Design review of a minibinder against a DUF1617 family protein

The target is a DUF1617 family protein from Bacillales.

Target sequence: MQVKIENQKLGQAINLLFNLSLKGKQSRHRSKFIKALNEKLNEFAEQEQELLKEHCHLDENGEPKKTEDGTIKVEDIKDIDAFTKDRTELYEEERVFEGGDAQVMLKTVKDVLLNCEREWSGQEAVIYDYLCEQFENGADE

Starting minibinder sequence: NNPMPTKKQLARYRSLDEQLVAAYGNGDEAEGKRITQQLIKLLGNDLSAVLDILDELIDGVDPELEEILSDVHVKIFEAWFRKSQQ

Folding the sequences together gives this model.
């Protein structure tokens, strides 16, 4: 079984899964999956920082120049088109969750998601539909 | 960050695992909680390491005990999650 989740969806997936009311084995495997997602979220955050250092003019400490509120001015971005392209590619890159010791965890989370009778609305419904699609598209291995 | 445990640390925490299984297997929740706190302390409050150890332990127990220990795991997971949101 192989589940793919875009970097830009990791945070919302974590929050949705955390708020599911589960107990016992289902809750533990959902929690294991959240830990795995969080590891990838941290990797994504590091990759984003490296992307910023590559595309932005740097201060004396080697960090991207930022305003007092933590934003980066367009004039401090070397090539806005190149940055936008690379950032989009990074955000849309999928993290892969598969196989081995994770197979019981992923099958348990799939059953939890597909059998969930909770009513969803707004952005939560979008993320729920996305997660269900990604688990349904995962090949059984 | 979890450095390699010494042989003494491994022996201590194997003992705690056996005590934890015994306490919850006997329905002694108070003793189970006490042992859980000792395990957390032994691992330097590294809740991720505690969760990994509990996962390995829980995979080795019968289904009835698995449900009980999974709920213990979830409580520790909730503490870990609150810290990880920083």
């Amino acid at each position: 079984m192989q589940v793919k989740i875009e970097n830009q969806k990791l945070g919302q997936a974590i929050n949705l899964l955390f708020n599911l009311s589960l107990k016992g084995k289902q809750s533990r495997h959902r929690s294991k999956f959240i830990k795995a997602l969080n590891e990838k979220l941290n990797e994504f955050a590091e990759q984003e920082q490296e992307l910023l250092k590559e595309h932005c003019h740097l201060d004396e400490n080697g960090e991207p120049k930022k305003t007092e509120d933590g934003t980066i001015k367009v004039e401090d971005i070397k090539d806005i088109d190149a940055f936008t392209k690379d950032r989009t590619e990074l955000y849309e890159e999928e993290r892969v969750f598969e196989g081995g010791d994770a197979q019981v965890m992923l099958k348990t989370v799939k059953d939890v998601l597909l059998n969930c009778e909770r009513e969803w609305s707004g952005q939560e419904a979008v993320i729920y539909d996305y997660l269900c699609e990604q688990f349904e598209n995962g090949a059984d291995e | 960050n979890n450095p390699m445990p010494t042989k003494k640390q491994l022996a201590r925490y194997r003992s705690l695992d056996e005590q934890l299984v015994a306490a919850y297997g006997n329905g002694d929740e108070a003793e189970g909680k006490r042992i859980t706190q000792q395990l957390i302390k032994l691992l330097g409050n590294d809740l991720s390491a505690v969760l990994d150890i509990l996962d390995e332990l829980i995979d080795g127990v019968d289904p009835e005990l698995e449900e009980i220990l999974s709920d213990v795991h979830v409580k520790i997971f909730e503490a870990w999650f609150r810290k990880s949101q920083q």

All structures here are predicted, and every statement about binding is computed from them rather than measured.

The first variant carries Phe81→Gln, in the binder's fourth helix, and is expected to be a weaker binder than the starting design. Phe81 lies against a hydrophobic patch formed by the target's Ile14, Phe18 and Ile34. Glutamine still touches target Phe18 and adds hydrogen bonds to the backbone of Phe18 and Leu20, but it leaves both isoleucines, and binder Trp80 loses contact with target Asn38. The new polar bonds apparently do not repay the lost nonpolar contact.

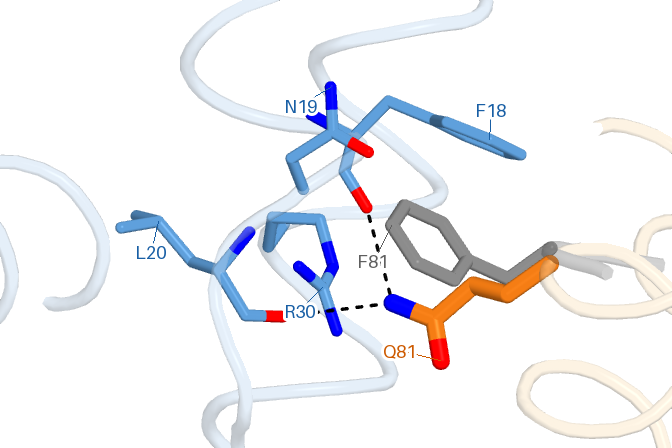
Phe81→Gln near target Phe18, Asn19, Leu20 and Arg30, with the old binder laid onto the new pose, the old side chain gray, the new one orange and target residues blue. Each close-up shows one of several predicted models, with close polar atoms joined by dashes; the text follows the consensus of the predictions, so the two can differ.

With Glu78→Gln/Phe81→Pro, the modelled interaction gets much weaker, and the binder can no longer be placed reliably on the target. In the parent sequence, Glu78 only grazes target Phe18, while Phe81 covers the hydrophobic patch. Proline removes that aromatic ring and lacks the backbone NH a helix needs, so it is a plausible cause, though the two mutations are not separated.

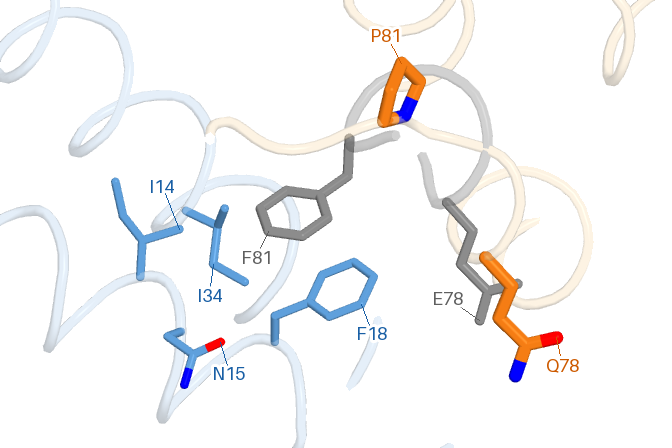
Glu78→Gln/Phe81→Pro with target Ile14, Asn15, Phe18 and Ile34.

Glu66→Phe/Phe77→Arg, both in the fourth helix, is predicted to weaken binding greatly and yields no dependable model of the complex. Binder Glu66 normally rests against target Lys25 and forms a salt bridge with Arg28, while binder Phe77 contacts target Phe18, Ser31 and Ile34. The variant takes an acid away from basic neighbours and puts a positive charge on a largely nonpolar surface. Either could account for the loss.

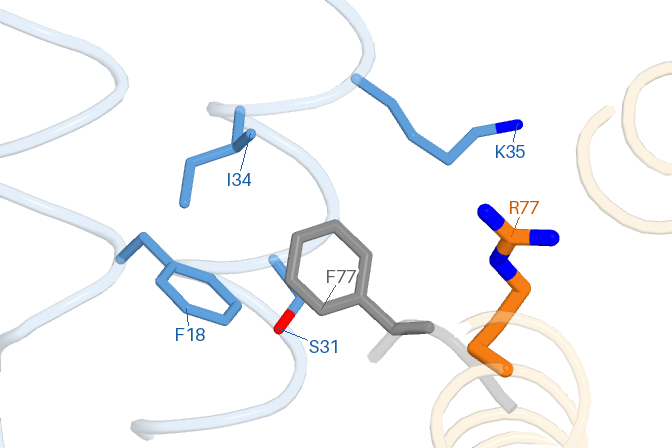
Phe77→Arg beside target Phe18, Ser31, Ile34 and Lys35, with the variant laid onto the earlier design's pose.

Ser48→Ala, in the third helix, is predicted to strengthen binding greatly. Serine hydrogen-bonds to target Lys35, whereas alanine simply sits against that side chain. An exposed hydrogen bond may be worth little when water can replace it, and alanine favors a helix more than serine does. These are inferences, since so small a change in contacts does not explain the size of the gain. This variant becomes the parent sequence.

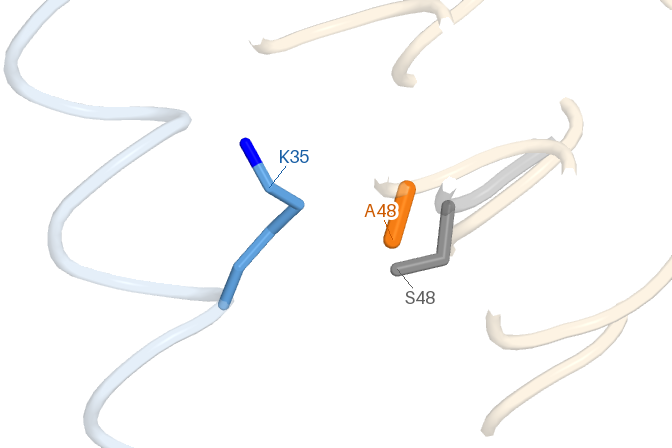
Ser48→Ala next to target Lys35.

The Phe77→Gly/Ser84→His variant is expected to be a much weaker binder, and its position on the target is uncertain. Glycine removes the entire side chain that meets target Phe18, Ser31 and Ile34, and its flexibility tends to destabilize a helix. Ser84, near the binder's C-terminus, only brushes target Asn38 in the parent sequence. More contact is at stake at position 77, but a contribution from the histidine cannot be excluded.

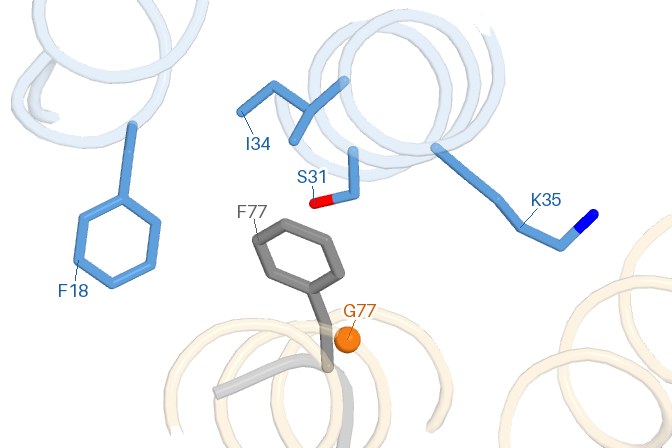
Phe77→Gly with target Phe18, Ser31, Ile34 and Lys35.

Ile58→Asp, in the third helix, makes the modelled interaction much weaker, and no trustworthy binding arrangement emerges. Ile58 provides a nonpolar surface for target Arg28. An acid might seem a natural partner for arginine, but the binder's Asp55, Asp59 and Glu66 already pair with it. Another carboxylate probably crowds the negative charges while removing the surface that supports the arginine's long side chain.

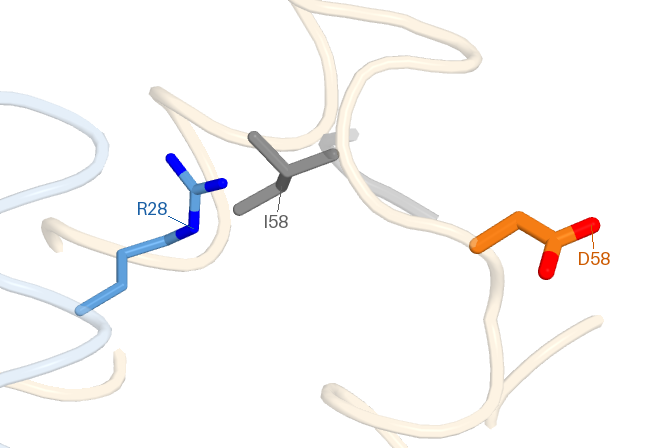
Ile58→Asp beside target Arg28, with the variant laid onto the earlier design's pose.

Ser70→Asp, in the fourth helix, is predicted to weaken binding. Binder Ser70 fits against target Gly24 and Arg28 and hydrogen-bonds to the arginine. Aspartate makes a salt bridge with Arg28 but gives up that close fit here, while binder Trp80 gains a contact with target Ile34. With this arginine already surrounded by acids, the cost of stripping water from one more may exceed the value of the bridge.

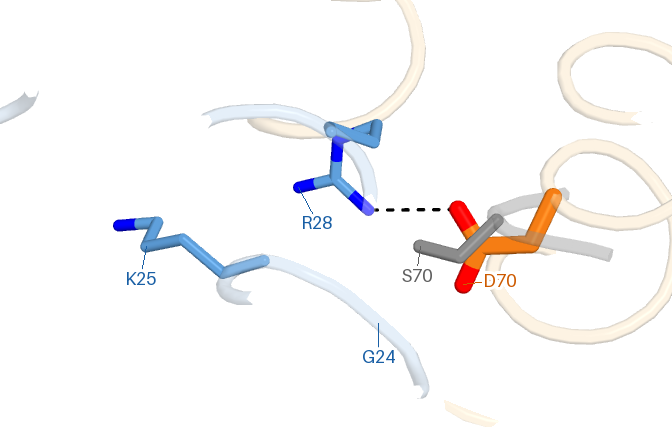
Ser70→Asp with target Gly24, Lys25 and Arg28.

For Phe81→Val/Ser84→Thr, the modelled interaction gets far weaker. Valine is hydrophobic but short, and it reaches only target Phe18, leaving Ile14 and Ile34 behind. Thr84 holds no consistent contact, where serine had a marginal one with target Asn38. Binder Glu67 gains a hydrogen bond to the backbone of target Lys25, which does not make up the difference. Lost reach at position 81 is a likely factor, and both new residues are β-branched, which may also unsettle the end of the helix.

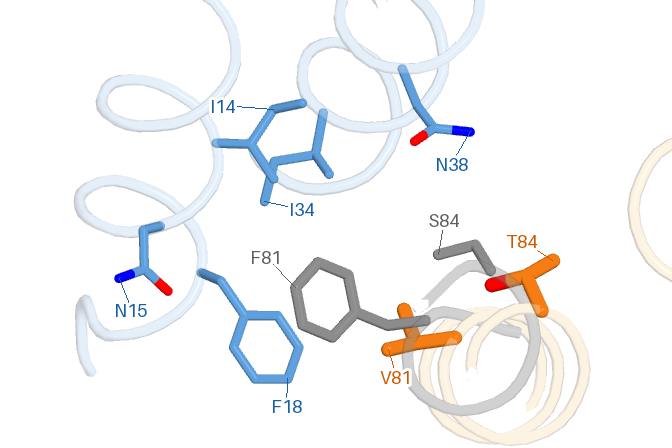
Phe81→Val/Ser84→Thr with target Ile14, Asn15, Phe18, Ile34 and Asn38.

Asp55→Glu, in the third helix, is expected to give a much weaker binder, and the prediction no longer settles on a credible complex. Binder Asp55 lies against target Arg28 and forms a salt bridge with it. Glutamate keeps the charge and adds just one methylene group. The result suggests that the carboxylate has to be held at a particular distance from the helix, although there are no reliable new contacts to confirm this.

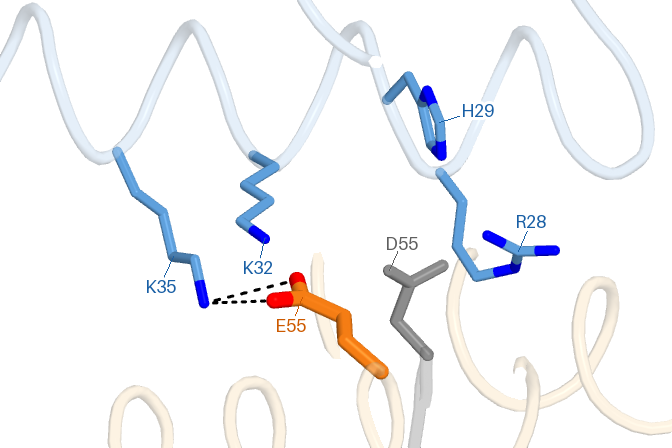
Asp55→Glu among target Arg28, His29, Lys32 and Lys35.

A large drop in predicted binding also follows Asp55→Ala/Phe77→Trp, again without a dependable placement of the binder. Alanine cannot form the salt bridge to target Arg28. Tryptophan keeps position 77 aromatic but may be too large for the space beside target Phe18, Ser31 and Ile34. Because position 55 is sensitive on its own, this variant does not show whether tryptophan alone would be tolerated.

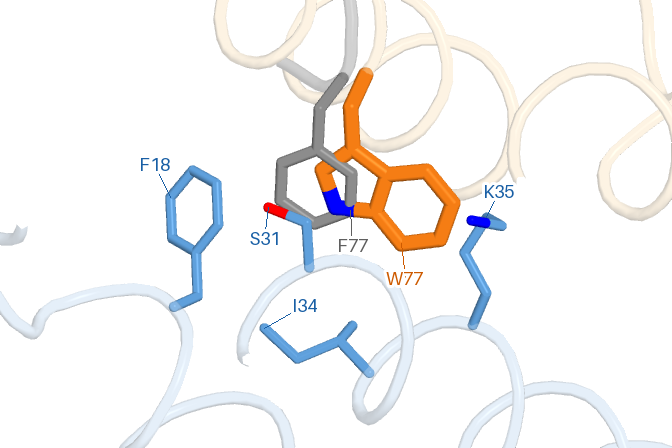
Phe77→Trp near target Phe18, Ser31, Ile34 and Lys35, with the variant laid onto the earlier design's pose.

With Asn2→Gly/His73→Trp, the modelled interaction gets stronger. Position 2, in the binder's N-terminal loop, has no lasting target contact before or after. In the fourth helix, His73 touches only target Arg28, whereas Trp73 spreads across Arg28, Ser31 and Lys32. A broad indole ring suits the aliphatic stems and positive charges of arginine and lysine. Binder Glu67 also gains contact with target Gly24 and a hydrogen bond to the backbone of Lys25. The contacts point toward the tryptophan, but neither mutation is tested alone, and both are carried into the new parent sequence.

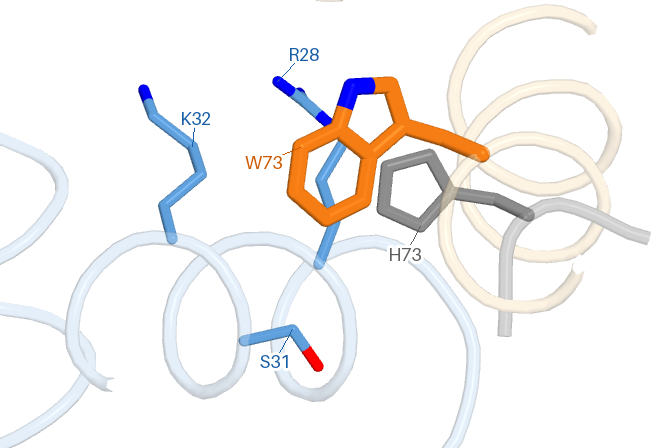
His73→Trp with target Arg28, Ser31 and Lys32.

Ser70→Asp/Trp80→Tyr is expected to be a weaker binder than this new parent sequence. This time Asp70 stays against target Gly24 and Arg28, bridges to the arginine and hydrogen-bonds to the backbone of Lys25. Its binder neighbours lose out, however, as Glu66 no longer rests on target Lys25 and Glu67 lets go of Gly24 and the Lys25 backbone. Tyr80 keeps the tryptophan's contact with target Lys35 and trades its nonpolar contact with Asn38 for a hydrogen bond. Binder Phe77 also reaches target Lys35, and binder Ser84 bonds to Asn38. The decline agrees with the earlier result for Asp70 alone, leaving the tyrosine's own effect unknown.

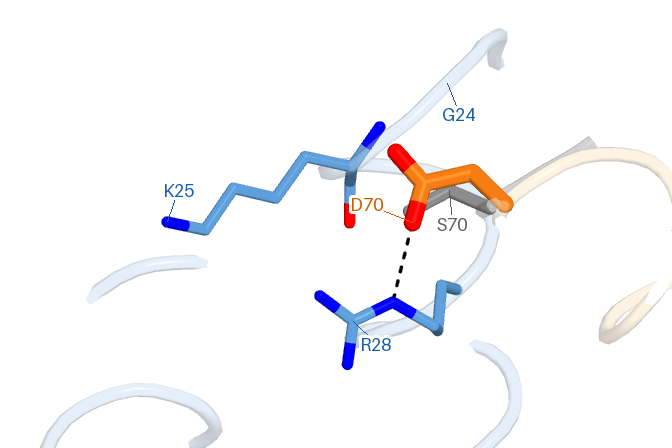
Ser70→Asp beside target Gly24, Lys25 and Arg28.

Asp55→Trp is predicted to weaken binding sharply. In the current parent sequence, Asp55 forms salt bridges with both target Arg28 and Lys32. Tryptophan lies across Arg28, His29 and Lys32 but cannot pair with their charges, and binder Asp59 loses its own bridge to Arg28. Taken with the glutamate result, this suggests that position 55 needs both a negative charge and a short side chain.

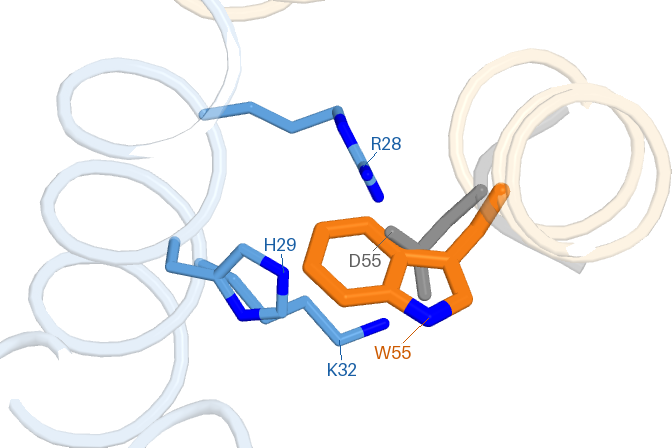
Asp55→Trp with target Arg28, His29 and Lys32.

The modelled interaction gets much weaker with Glu66→Arg/Phe77→Met. Binder Glu66 bridges to target Lys25 and Arg28, while arginine brings a like charge to that region and keeps only a glancing contact with Arg28. Met77 still meets target Ser31 and Ile34 but loses the contact with Phe18 that the aromatic ring provided. Both the charged and the hydrophobic parts of the interface suffer, so the loss cannot be assigned to one mutation.

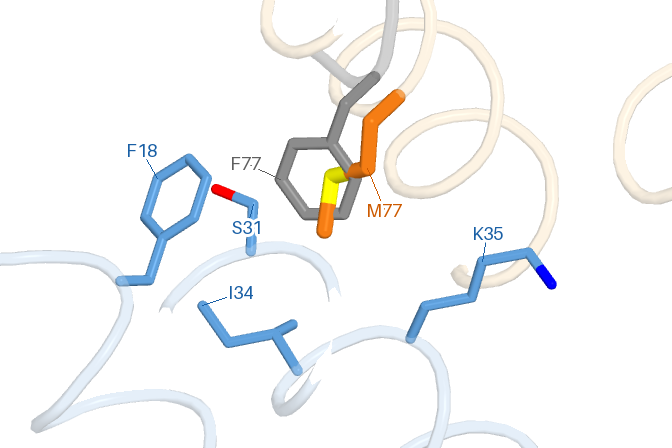
Phe77→Met with target Phe18, Ser31, Ile34 and Lys35.

Leu51→Glu, in the third helix, gives what is expected to be a far weaker binder. Leu51 lies along target Lys35. Glutamate keeps that contact and adds a salt bridge, while binder Trp80 loses touch with target Asn38. The contacts alone hardly explain so large a drop. Binder Asp52 already pairs with this lysine, so a neighbouring acid may add little while taking away hydrophobic support for the lysine's stem and perhaps for the binder's own helices.

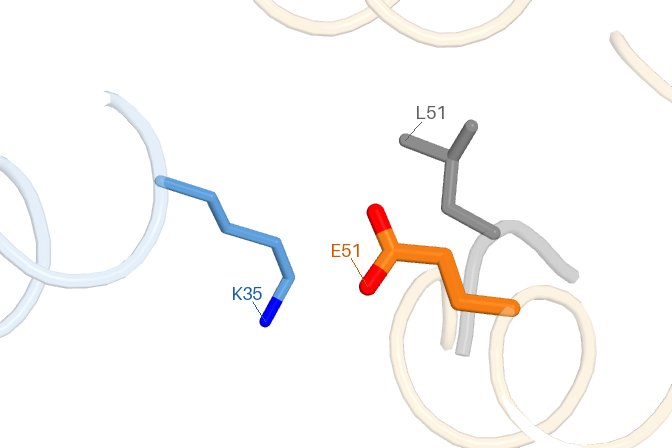
Leu51→Glu next to target Lys35.

Ala48→Gln/Val74→Arg is predicted to weaken binding greatly. Gln48 touches and hydrogen-bonds to target Lys35, which alanine only skims in the parent sequence. Val74, in the fourth helix, sits against target Ser27 and Arg28, but arginine retains just a faint contact with Ser27. Binder Glu66 loses its hold on target Lys25, and binder Glu67 leaves Gly24 and forms a salt bridge with Lys23. Binder Glu78 gains contact with target Phe18. Repulsion between Arg74 and the basic target surface could explain the rearrangement, though the glutamine may share responsibility.

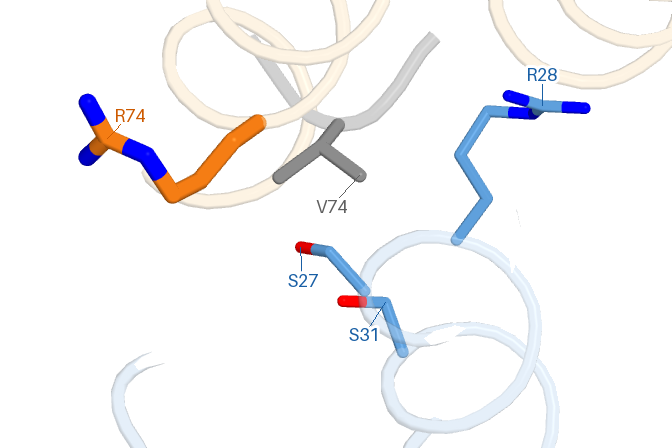
Val74→Arg with target Ser27, Arg28 and Ser31.

Val74→Gln leaves predicted binding essentially unchanged. Glutamine exchanges the valine's nonpolar contacts with target Ser27 and Arg28 for hydrogen bonds to Ser27 and Ser31, and binder Glu78 comes into contact with target Phe18. The gains and losses seem to balance, so this position can accommodate a neutral polar side chain. The parent sequence keeps Val74.

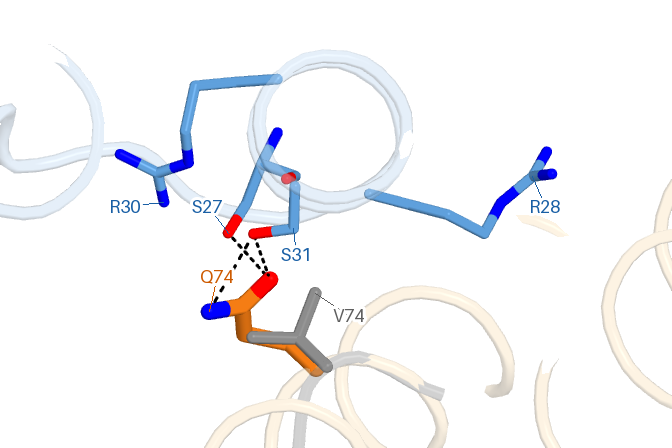
Val74→Gln with target Ser27, Arg28, Arg30 and Ser31.

With Phe81→Asn, the modelled interaction gets weaker. The short polar side chain only grazes target Phe18 and reaches neither Ile14 nor Ile34. Elsewhere on the binder, Phe77 loses target Phe18, Trp80 loses Asn38, and Asp52 loses its salt bridge to Lys35. As with glutamine, the effect spreads beyond the mutated residue, suggesting that Phe81 helps seat this whole end of the interface. The mutation is not kept.

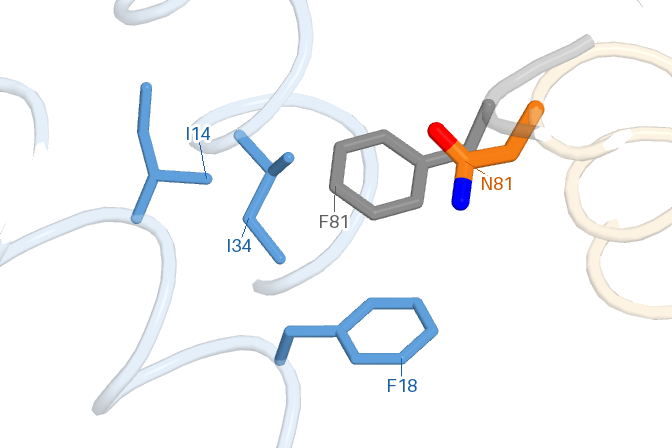
Phe81→Asn with target Ile14, Phe18 and Ile34.

The best design overall carries Asn2→Gly/Ser48→Ala/His73→Trp. It is expected to be a much stronger binder than the starting design, and its interface is predicted with confidence.

Final minibinder sequence: NGPMPTKKQLARYRSLDEQLVAAYGNGDEAEGKRITQQLIKLLGNDLAAVLDILDELIDGVDPELEEILSDVWVKIFEAWFRKSQQ

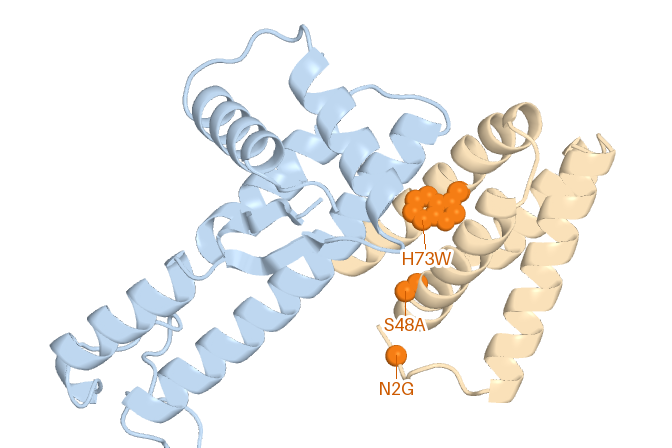
The whole final complex, with the target pale blue, the binder pale orange and the side chains that differ from the start shown as orange spheres.

The predictions favor a binder whose third and fourth helices cover both a hydrophobic patch and a basic stretch of this target. The patch of target Ile14, Phe18 and Ile34 is best served by phenylalanine at binder positions 77 and 81, with Trp80 alongside on target Lys35 and Asn38. The evidence is most direct at position 81, since position 77 is only ever changed together with another residue.

On the basic stretch, the favored arrangement has binder Asp55 pairing with target Arg28 and Lys32, Asp59 with Arg28, Glu66 with Lys25 and Arg28, and Asp52 with Lys35. Binder Glu67 and Asp71 hydrogen-bond to the target backbone at Lys25 and Gly24, respectively. Uncharged residues complete the fit, with binder Ile58, Ser70 and Trp73 around target Arg28, Leu51 and a small Ala48 beside target Lys35, and valine or glutamine at binder position 74.

The predictions argue against extra acids at binder positions 51, 58 and 70, longer or bulkier replacements for Asp55, and smaller or polar residues at 81. Arginine at 66, 74 or 77 also appears unfavorable, though only in paired mutations. In these models, a new salt bridge or hydrogen bond is generally a poor trade for a side chain that already fits the target's surface.